# Minibinder replacements against an HK97 gp10 family phage protein

The target is an HK97 gp10 family phage protein from Companilactobacillus.

Target sequence: MNEDENENQPTVRIQIKDDYKDPMITMARSLKQSGNSDLAEIILQDKARMEKNVPKLIEKLGNQEVSDAVDLIREREYHSKSGYRGNGNLEKSIKKKISDDKLSVDVFPTALSSDGKGKSSGGYPYGSAFEHGLKSKDYPAQHPMRDSGRDLDVDTYTDEMLKNSIK

Starting binder: MPPIEITGTSLTVPVEVKTKIGPDDLDEPEDDTEEVELPGGTLRITGESYDPETRIATYRYDYTIPIRR

A model of the two together, with the target as the first chain:
């Protein structure tokens, strides 16, 4: 039970469903049944390459989402503490966690408002406040995680993976 | 040999943002939900939901990309 390790920080989850597997298997079987075993083997080799390349795609998409989230946080930051090197504690706290099956990745901030060092039991998820705003504190919502997830360039990376997999 | 067409076969890449809104965060969103222009791909499904009992907001974007066409 490790779902709460990020304290409900705003999280972008990128997944890859393996919806492609069954149709490719079905097509290969149909080709074998019609005497086209060479073509069936080509389809199965394409499938094997996809299975090999999907974890790489997850890694690349996760890396790009980290970069995009960091960029939006920097752009929209109404800073509560001074940061050095042009970075604040929030964008430095962006973490990536790849699932055990390598078919998904979570990207989320880990910073807490209590100075970010865990000195206070009352630490508040800083990313949640930046994402959704706080009415009681007149903080406007900035939505860096919603927008970076929405604007992620999935097509470019996926097309590249498909070109390397479907020959 | 003719090109092999994998008709009706696609790869689905869901992108989801989930967050828990605390009691102090129960304000209306300050920005209205706007039309989202998402990059490329073929079919996109955008969803948004909020569960007041769990206070979890969820935003979904489904990328469905055809294989070989």
């Amino acid at each position: 039970m490790n779902e709460d390790e990020n304290e409900n920080q705003p999280t972008v989850r990128i997944q890859i469903k393996d919806d492609y597997k069954d149709p490719m298997i079905t097509m290969a079987r149909s080709l074998k049944q019609s005497g086209n075993s060479d073509l069936a083997e080509i389809i199965l080799q394409d499938k094997a390459r996809m299975e090999k390349n999907v974890p790489k795609l997850i890694e690349k998409l996760g890396n790009q989402e980290v970069s995009d989230a960091v960029d939006l946080i920097r752009e929209r930051e109404y800073h509560s503490k001074s940061g050095y090197r042009g970075n604040g504690n929030l964008e430095k706290s962006i973490k990536k966690k790849i699932s055990d099956d390598k078919l998904s990745v979570d990207v989320f901030p880990t910073a807490l408002s209590s100075d970010g060092k865990g000195k206070s039991s009352g630490g508040y998820p800083y990313g949640s406040a930046f994402e959704h705003g706080l009415k009681s504190k007149d903080y406007p919502a900035q939505h860096p995680m919603r927008d970076s997830g929405r604007d992620l360039d999935v097509d470019t990376y996926t097309d590249e993976m498909l070109k390397n997999s479907i020959k | 040999m003719p090109p092999i067409e994998i008709t009706g076969t696609s790869l689905t890449v869901p992108v989801e943002v989930k967050t828990k809104i605390g009691p102090d965060d129960l304000d209306e969103p300050e920005d209205d939900t706007e039309e989202v222009e998402l990059p490329g791909g073929t079919l996109r499904i955008t969803g948004e939901s909020y569960d007041p009992e769990t206070r979890i907001a969820t935003y979904r974007y489904d990328y469905t990309i055809p294989i070989r066409r």

All structures and binding effects here are predicted, not measured, and may be mistaken.

## T9I/S10T/P23F

With T9I/S10T/P23F, computed binding goes up from the starting design, and this mutant becomes the reference, the design to build on and compare against. Binder loop residue 9 touches target Y20 as threonine, and also reaches target P23 and M24 as isoleucine. Binder position 10 still only grazes the target, and position 23 has no stable contact either way. The wider hydrophobic contact plausibly helps, but no replacement is tested alone.

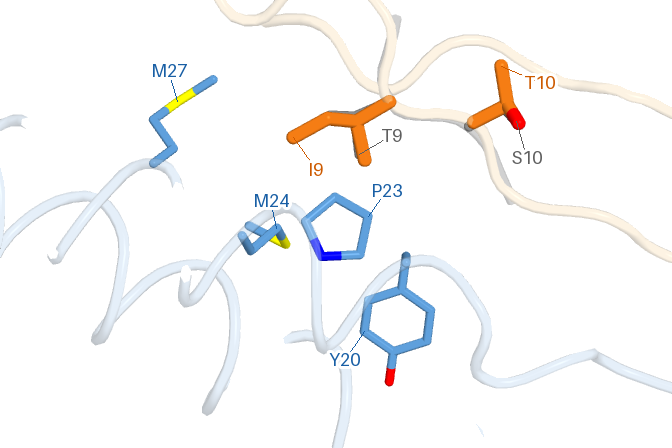
T9I and S10T near target Y20, P23, M24 and M27, with old side chains gray, new ones orange and target residues blue. The close-ups each come from a single predicted structure, whose polar contacts are dashed; a bond that most other predictions lack is treated as absent in the text.

## E16R

E16R is predicted to weaken binding sharply. In the binder's first strand, E16 forms a backbone hydrogen bond with target R13. Arginine may bring charge repulsion there, but the mutant cannot be placed reliably enough to tell.

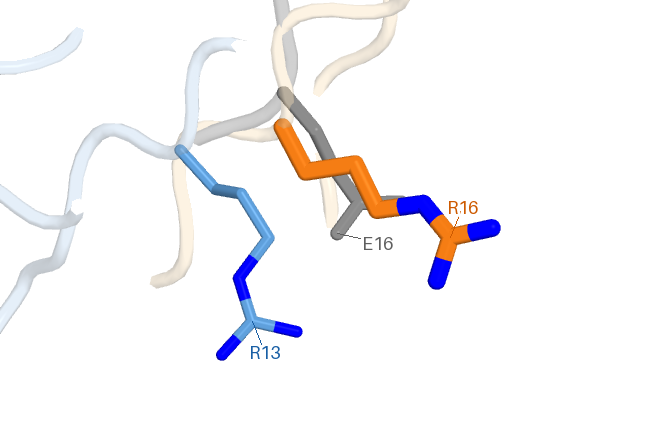
E16R, overlaid on the reference pose, beside target R13.

## L11P

Computed binding goes far down with L11P. The binder's first-strand leucine rests against target I16, Y20 and M50, whereas proline keeps no lasting contact and the binder docks differently. Proline lacks both leucine's reach and a backbone NH, so it probably disrupts packing and strand geometry together.

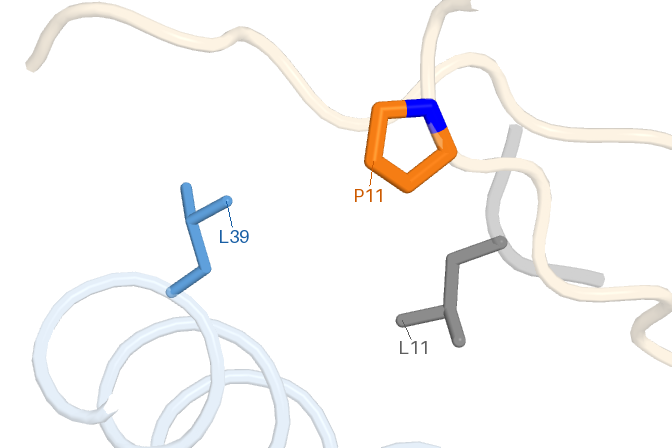
L11P near target L39, with the old binder overlaid on the new pose.

## Y63L

Y63L greatly weakens predicted binding. The tyrosine, in the binder's fourth strand, lies against target V154 and hydrogen-bonds to the backbone of target L152. Leucine yields no dependable pose, so there are no new contacts to explain the loss.

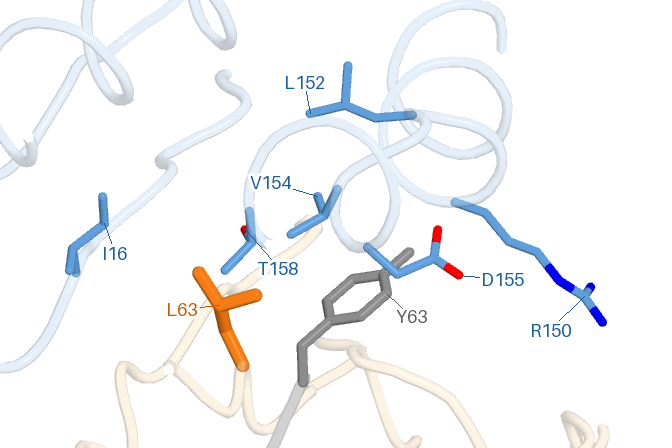
Y63L, overlaid on the reference pose, near target R150, L152 and V154.

## V13L

With V13L, computed binding goes down steeply. The binder's first-strand valine sits between target I16 and V154. Leucine contacts target I16 and Y20 in a different pose, suggesting that the original site has little room for a longer side chain, even a hydrophobic one.

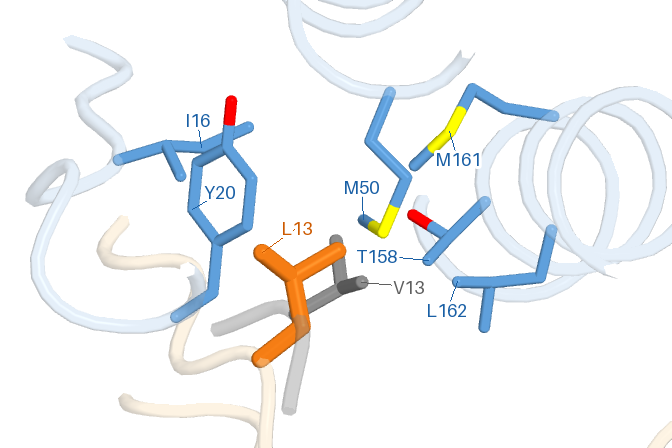
V13L near target I16 and Y20, with the old binder overlaid on the new pose.

## V13R

V13R is predicted to weaken binding severely. The binder changes pose, and position 13 leaves target I16 and V154 for a salt bridge with target D46, touching I166 and approaching the like-charged R49. The valine's nonpolar site probably cannot house a long, charged residue.

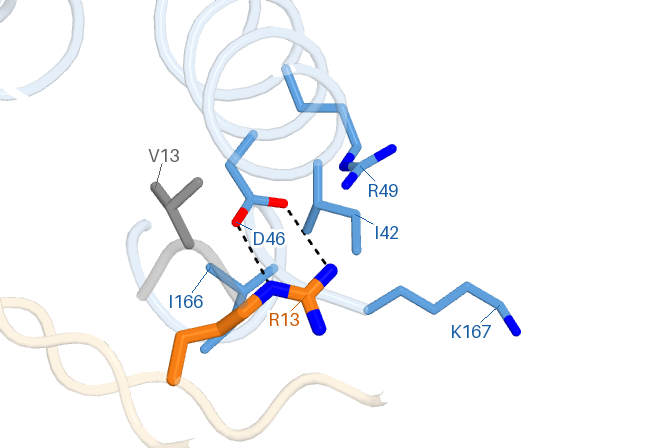
V13R near target D46, R49 and I166, with the old binder overlaid on the new pose.

## Y63V

Y63V leaves computed binding about the same and is not kept. Valine retains the contact with target V154 but loses the hydrogen bond to target L152, while binder Y61 gains one to the backbone of target G149. Neither the ring nor its hydroxyl seems essential, so leucine's problem may be its shape: β-branched valine generally suits a strand better.

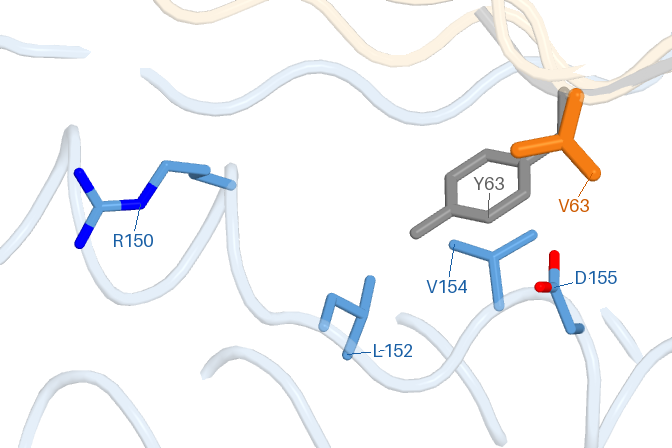
Y63V beside target L152, V154 and D155.

## I9L/V15M/D24M

Computed binding goes far down for I9L/V15M/D24M. Binder L9 only skims the target helix around P23 and M24, where isoleucine sits closely. In the binder's first strand, M15 adds target V12 to the contacts with I14 and G149, while loop position 24 loses a faint touch on target K135. Looser loop packing or crowding in the strand could be responsible.

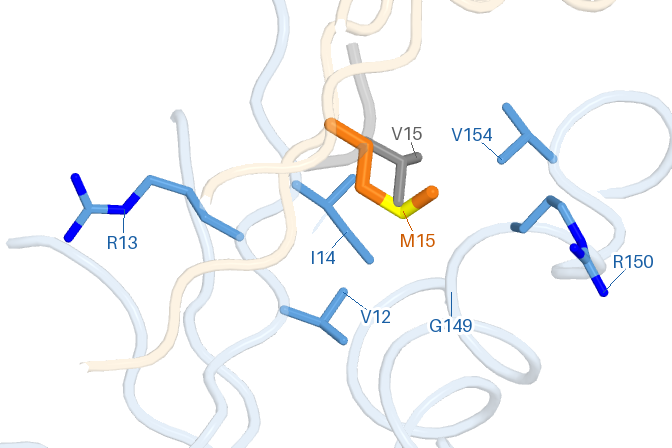
V15M among target V12, I14 and G149.

## P14I

P14I is predicted to strengthen binding and joins the reference. This first-strand position keeps its backbone hydrogen bond with target Q15 and its packing against K17, though it stops packing against Q15. Elsewhere, binder I9 reaches target M27 and binder D24 bonds to the backbone of target K135, while some other contacts lapse. Replacing proline with a strand-favoring residue may make the pairing with the target more regular.

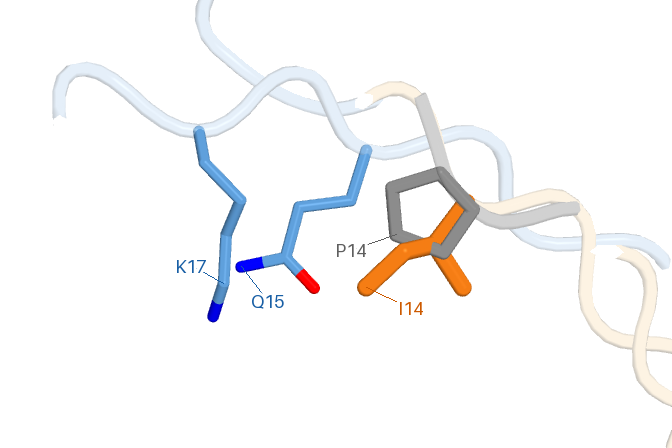
P14I beside target Q15 and K17.

## V15D/L38V/R69F

With V15D/L38V/R69F, computed binding goes down. Binder D15 loses valine's contact with target I14, and second-strand V38 settles against target D155. At the binder's C terminus, F69 gives up a salt bridge with target D46 for hydrophobic contacts with M24, M27 and I43. Either a charge at nonpolar position 15 or the missing salt bridge could be costly.

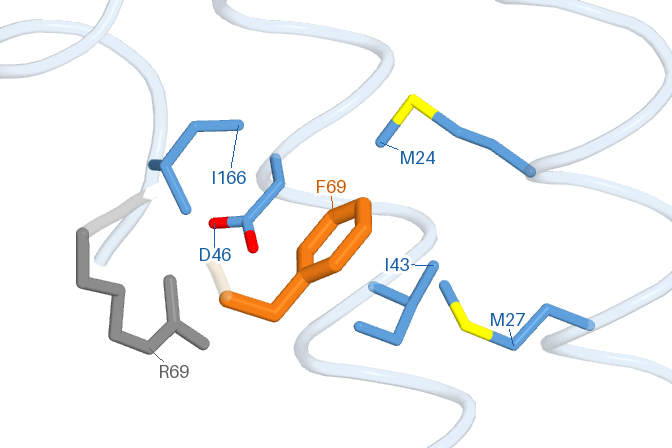
R69F near target M24, M27, I43 and D46, with the old binder overlaid on the new pose.

## K20M/L26M/L38V

K20M/L26M/L38V weakens predicted binding. Binder loop residue L26 bonds to the backbone of target H132 and nestles against G133, L134, K135 and P140, but methionine merely brushes H132. Binder M20 keeps target N8 and adds a backbone hydrogen bond to S128, and binder position 38 stays peripheral. The lost loop contacts are a likely cause, though not an isolated one.

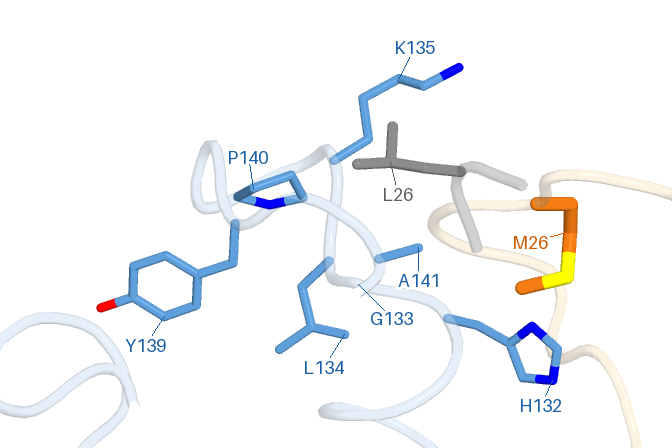
L26M beside target H132, G133, L134, K135 and P140.

## I9V/K18Q/L26F

Computed binding holds roughly level with I9V/K18Q/L26F, and the reference stays. Binder V9 retains target Y20 and P23 but loses M24 and M27, and binder F26 keeps only target G133 and L134. First-strand Q18 preserves lysine's backbone bond with target T11. The contacts do not explain why thinner packing is tolerated.

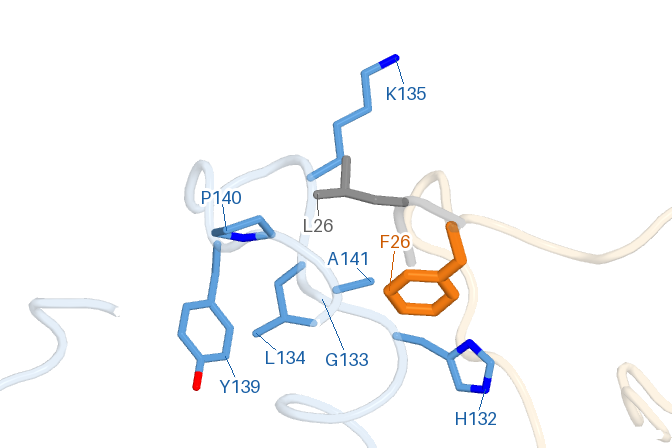
L26F beside target H132, G133 and L134.

## E16Y/I21S/D27A

E16Y/I21S/D27A is predicted to weaken binding. Binder Y16 keeps the backbone bond with target R13 and now packs against it, while binder loop position 21 still touches target H132. Alanine removes binder D27's hydrogen bonds to target H132 and H143 and its packing on A141 and H143. Binder D24 also lets go of target K135, so a loosened loop may underlie the result.

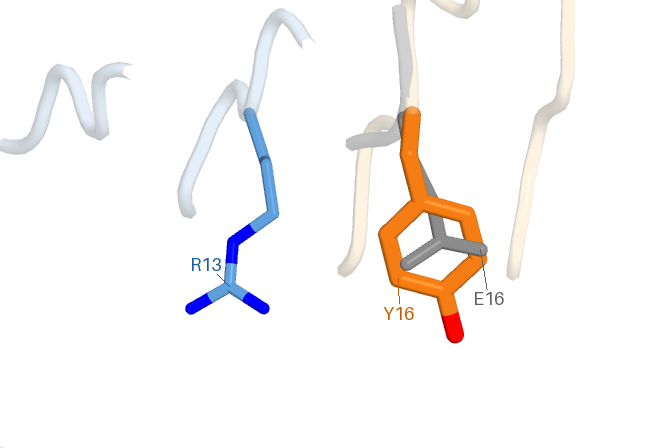
E16Y beside target R13.

## T19I

Computed binding goes down with T19I. Near the end of the binder's first strand, this position exchanges target P10 for E131 while keeping H132. Binder L26 and D27 lose hydrogen bonds to target H132 and H143, respectively, suggesting that the larger, nonpolar side chain disturbs the neighboring loops.

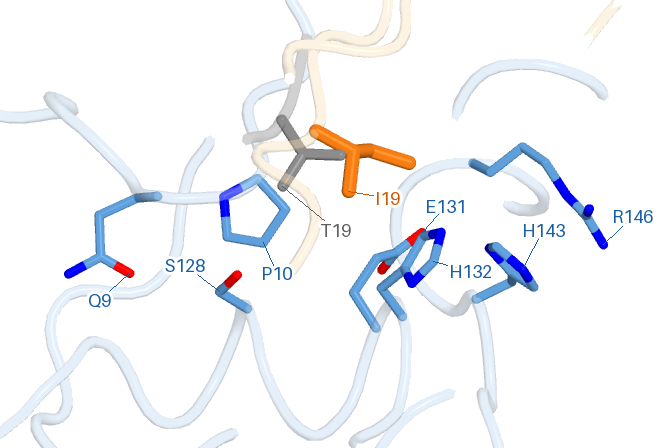
T19I among target P10, E131, H132 and H143.

## K20Q/D27A/Y63E

K20Q/D27A/Y63E is predicted to weaken binding greatly. Binder Q20 still contacts target N8, but binder A27 loses the hydrogen bonds to target H132 and H143, and binder D25 takes over from D24 at target K135 and S136. Binder E63 stays against target V154, with its charge close to target D155. Repulsion and loop rearrangement may both contribute.

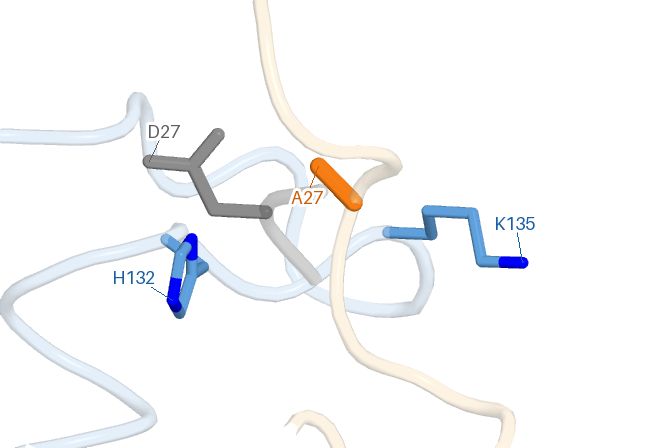
D27A near target H132 and K135, with the old binder overlaid on the new pose.

## E5D

E5D makes little difference to computed binding and is not carried forward. This binder loop position goes from no stable contact to a glancing one with target M27, consistent with an exposed site where either acid serves.

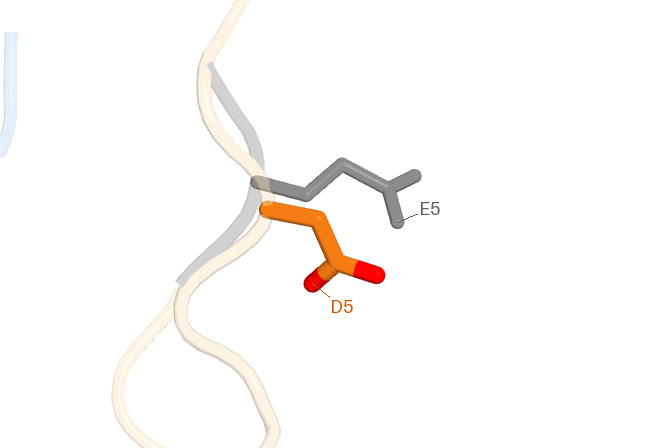
E5D, with no target residue near enough to draw.

## L11I

Predicted binding is essentially unchanged by L11I, so the reference keeps leucine. Isoleucine holds target I16 and Y20 but loses M50, while binder T12 gains a backbone hydrogen bond to target D19. Unlike proline, it appears to preserve both the strand and enough hydrophobic packing.

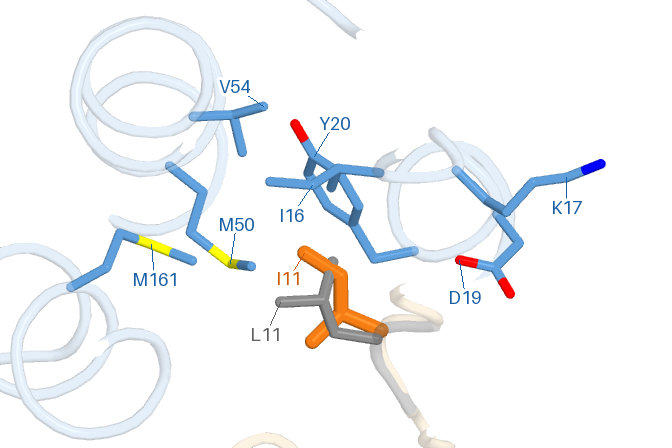
L11I near target I16, Y20 and M50.

## I14V/V17W/I21H

With I14V/V17W/I21H, computed binding goes down sharply. Binder V14 keeps isoleucine's contacts. First-strand W17 leaves target V12 for E131 and H132, hydrogen-bonding to E131 while retaining M145 and R146. Binder H21 scarcely reaches target H132, and binder D24 detaches from target K135 and S136. The bulky indole may crowd this region, though its effect cannot be separated from the others.

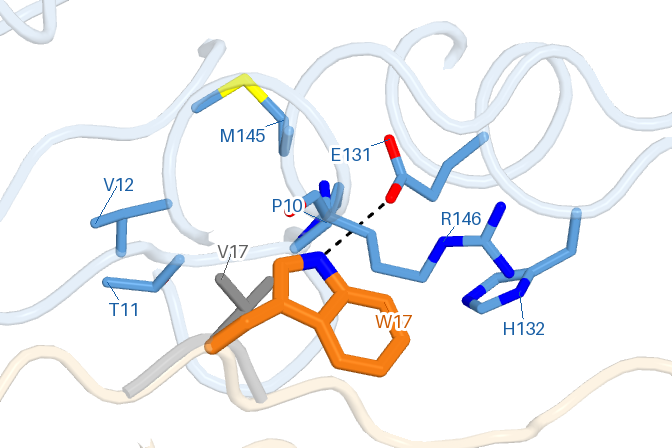
V17W among target V12, E131, H132, M145 and R146.

## I9M/V17H/I65V

I9M/V17H/I65V leaves computed binding about level and is not adopted. Binder M9 loses target Y20 but keeps P23, M24 and M27. Binder H17 trades target V12 for P10 and a hydrogen bond to the T11 backbone, and fourth-strand V65 touches target L162 as well as T158. These gains and losses may offset one another.

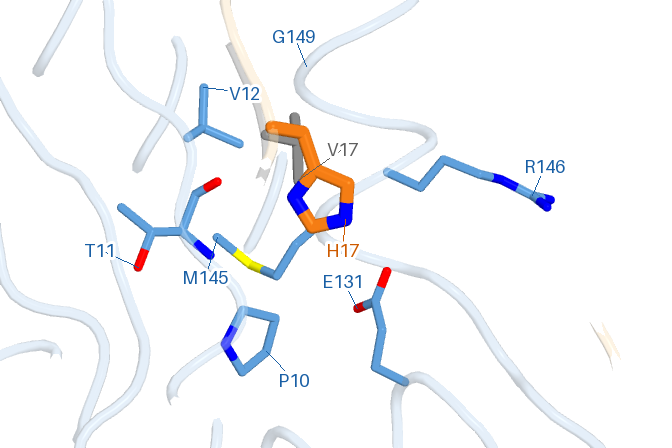
V17H near target P10, T11, M145 and R146.

## The resulting design

The best design carries T9I/S10T/P14I/P23F. Its predicted binding is far stronger than the starting design's, and its interface is modelled with confidence.

Final binder: MPPIEITGITLTVIVEVKTKIGFDDLDEPEDDTEEVELPGGTLRITGESYDPETRIATYRYDYTIPIRR

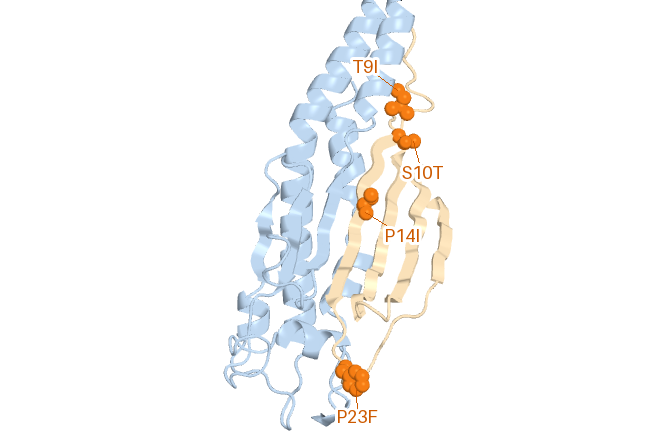
The final complex, with the target pale blue, the binder pale orange and side chains that differ from the start as orange spheres.

## What the target wants

The predictions favor a binder strand paired with the target's, using the backbones of binder positions 12, 14, 16 and 18 against target K17, Q15, R13 and T11. Isoleucine is preferred to proline at binder position 14. The intervening side chains supply hydrophobic packing: leucine or isoleucine at 11, compact valine at 13, and probably valine at 15. Position 17 takes valine or, in one combination, histidine.

On either side, the models favor a hydrophobic binder residue 9 against the target helix around P23, and binder T19, L26 and D27 around target H132. The evidence for 9, 26 and 27 comes only from combined replacements. Binder position 63 accepts tyrosine or valine against target V154.

In the binder, the predictions argue against proline at 11, leucine or arginine at 13, arginine at 16, isoleucine at 19 and leucine at 63. Less directly, they disfavor acids at 15 and 63, methionine at 15 and 26, tryptophan at 17 and alanine at 27.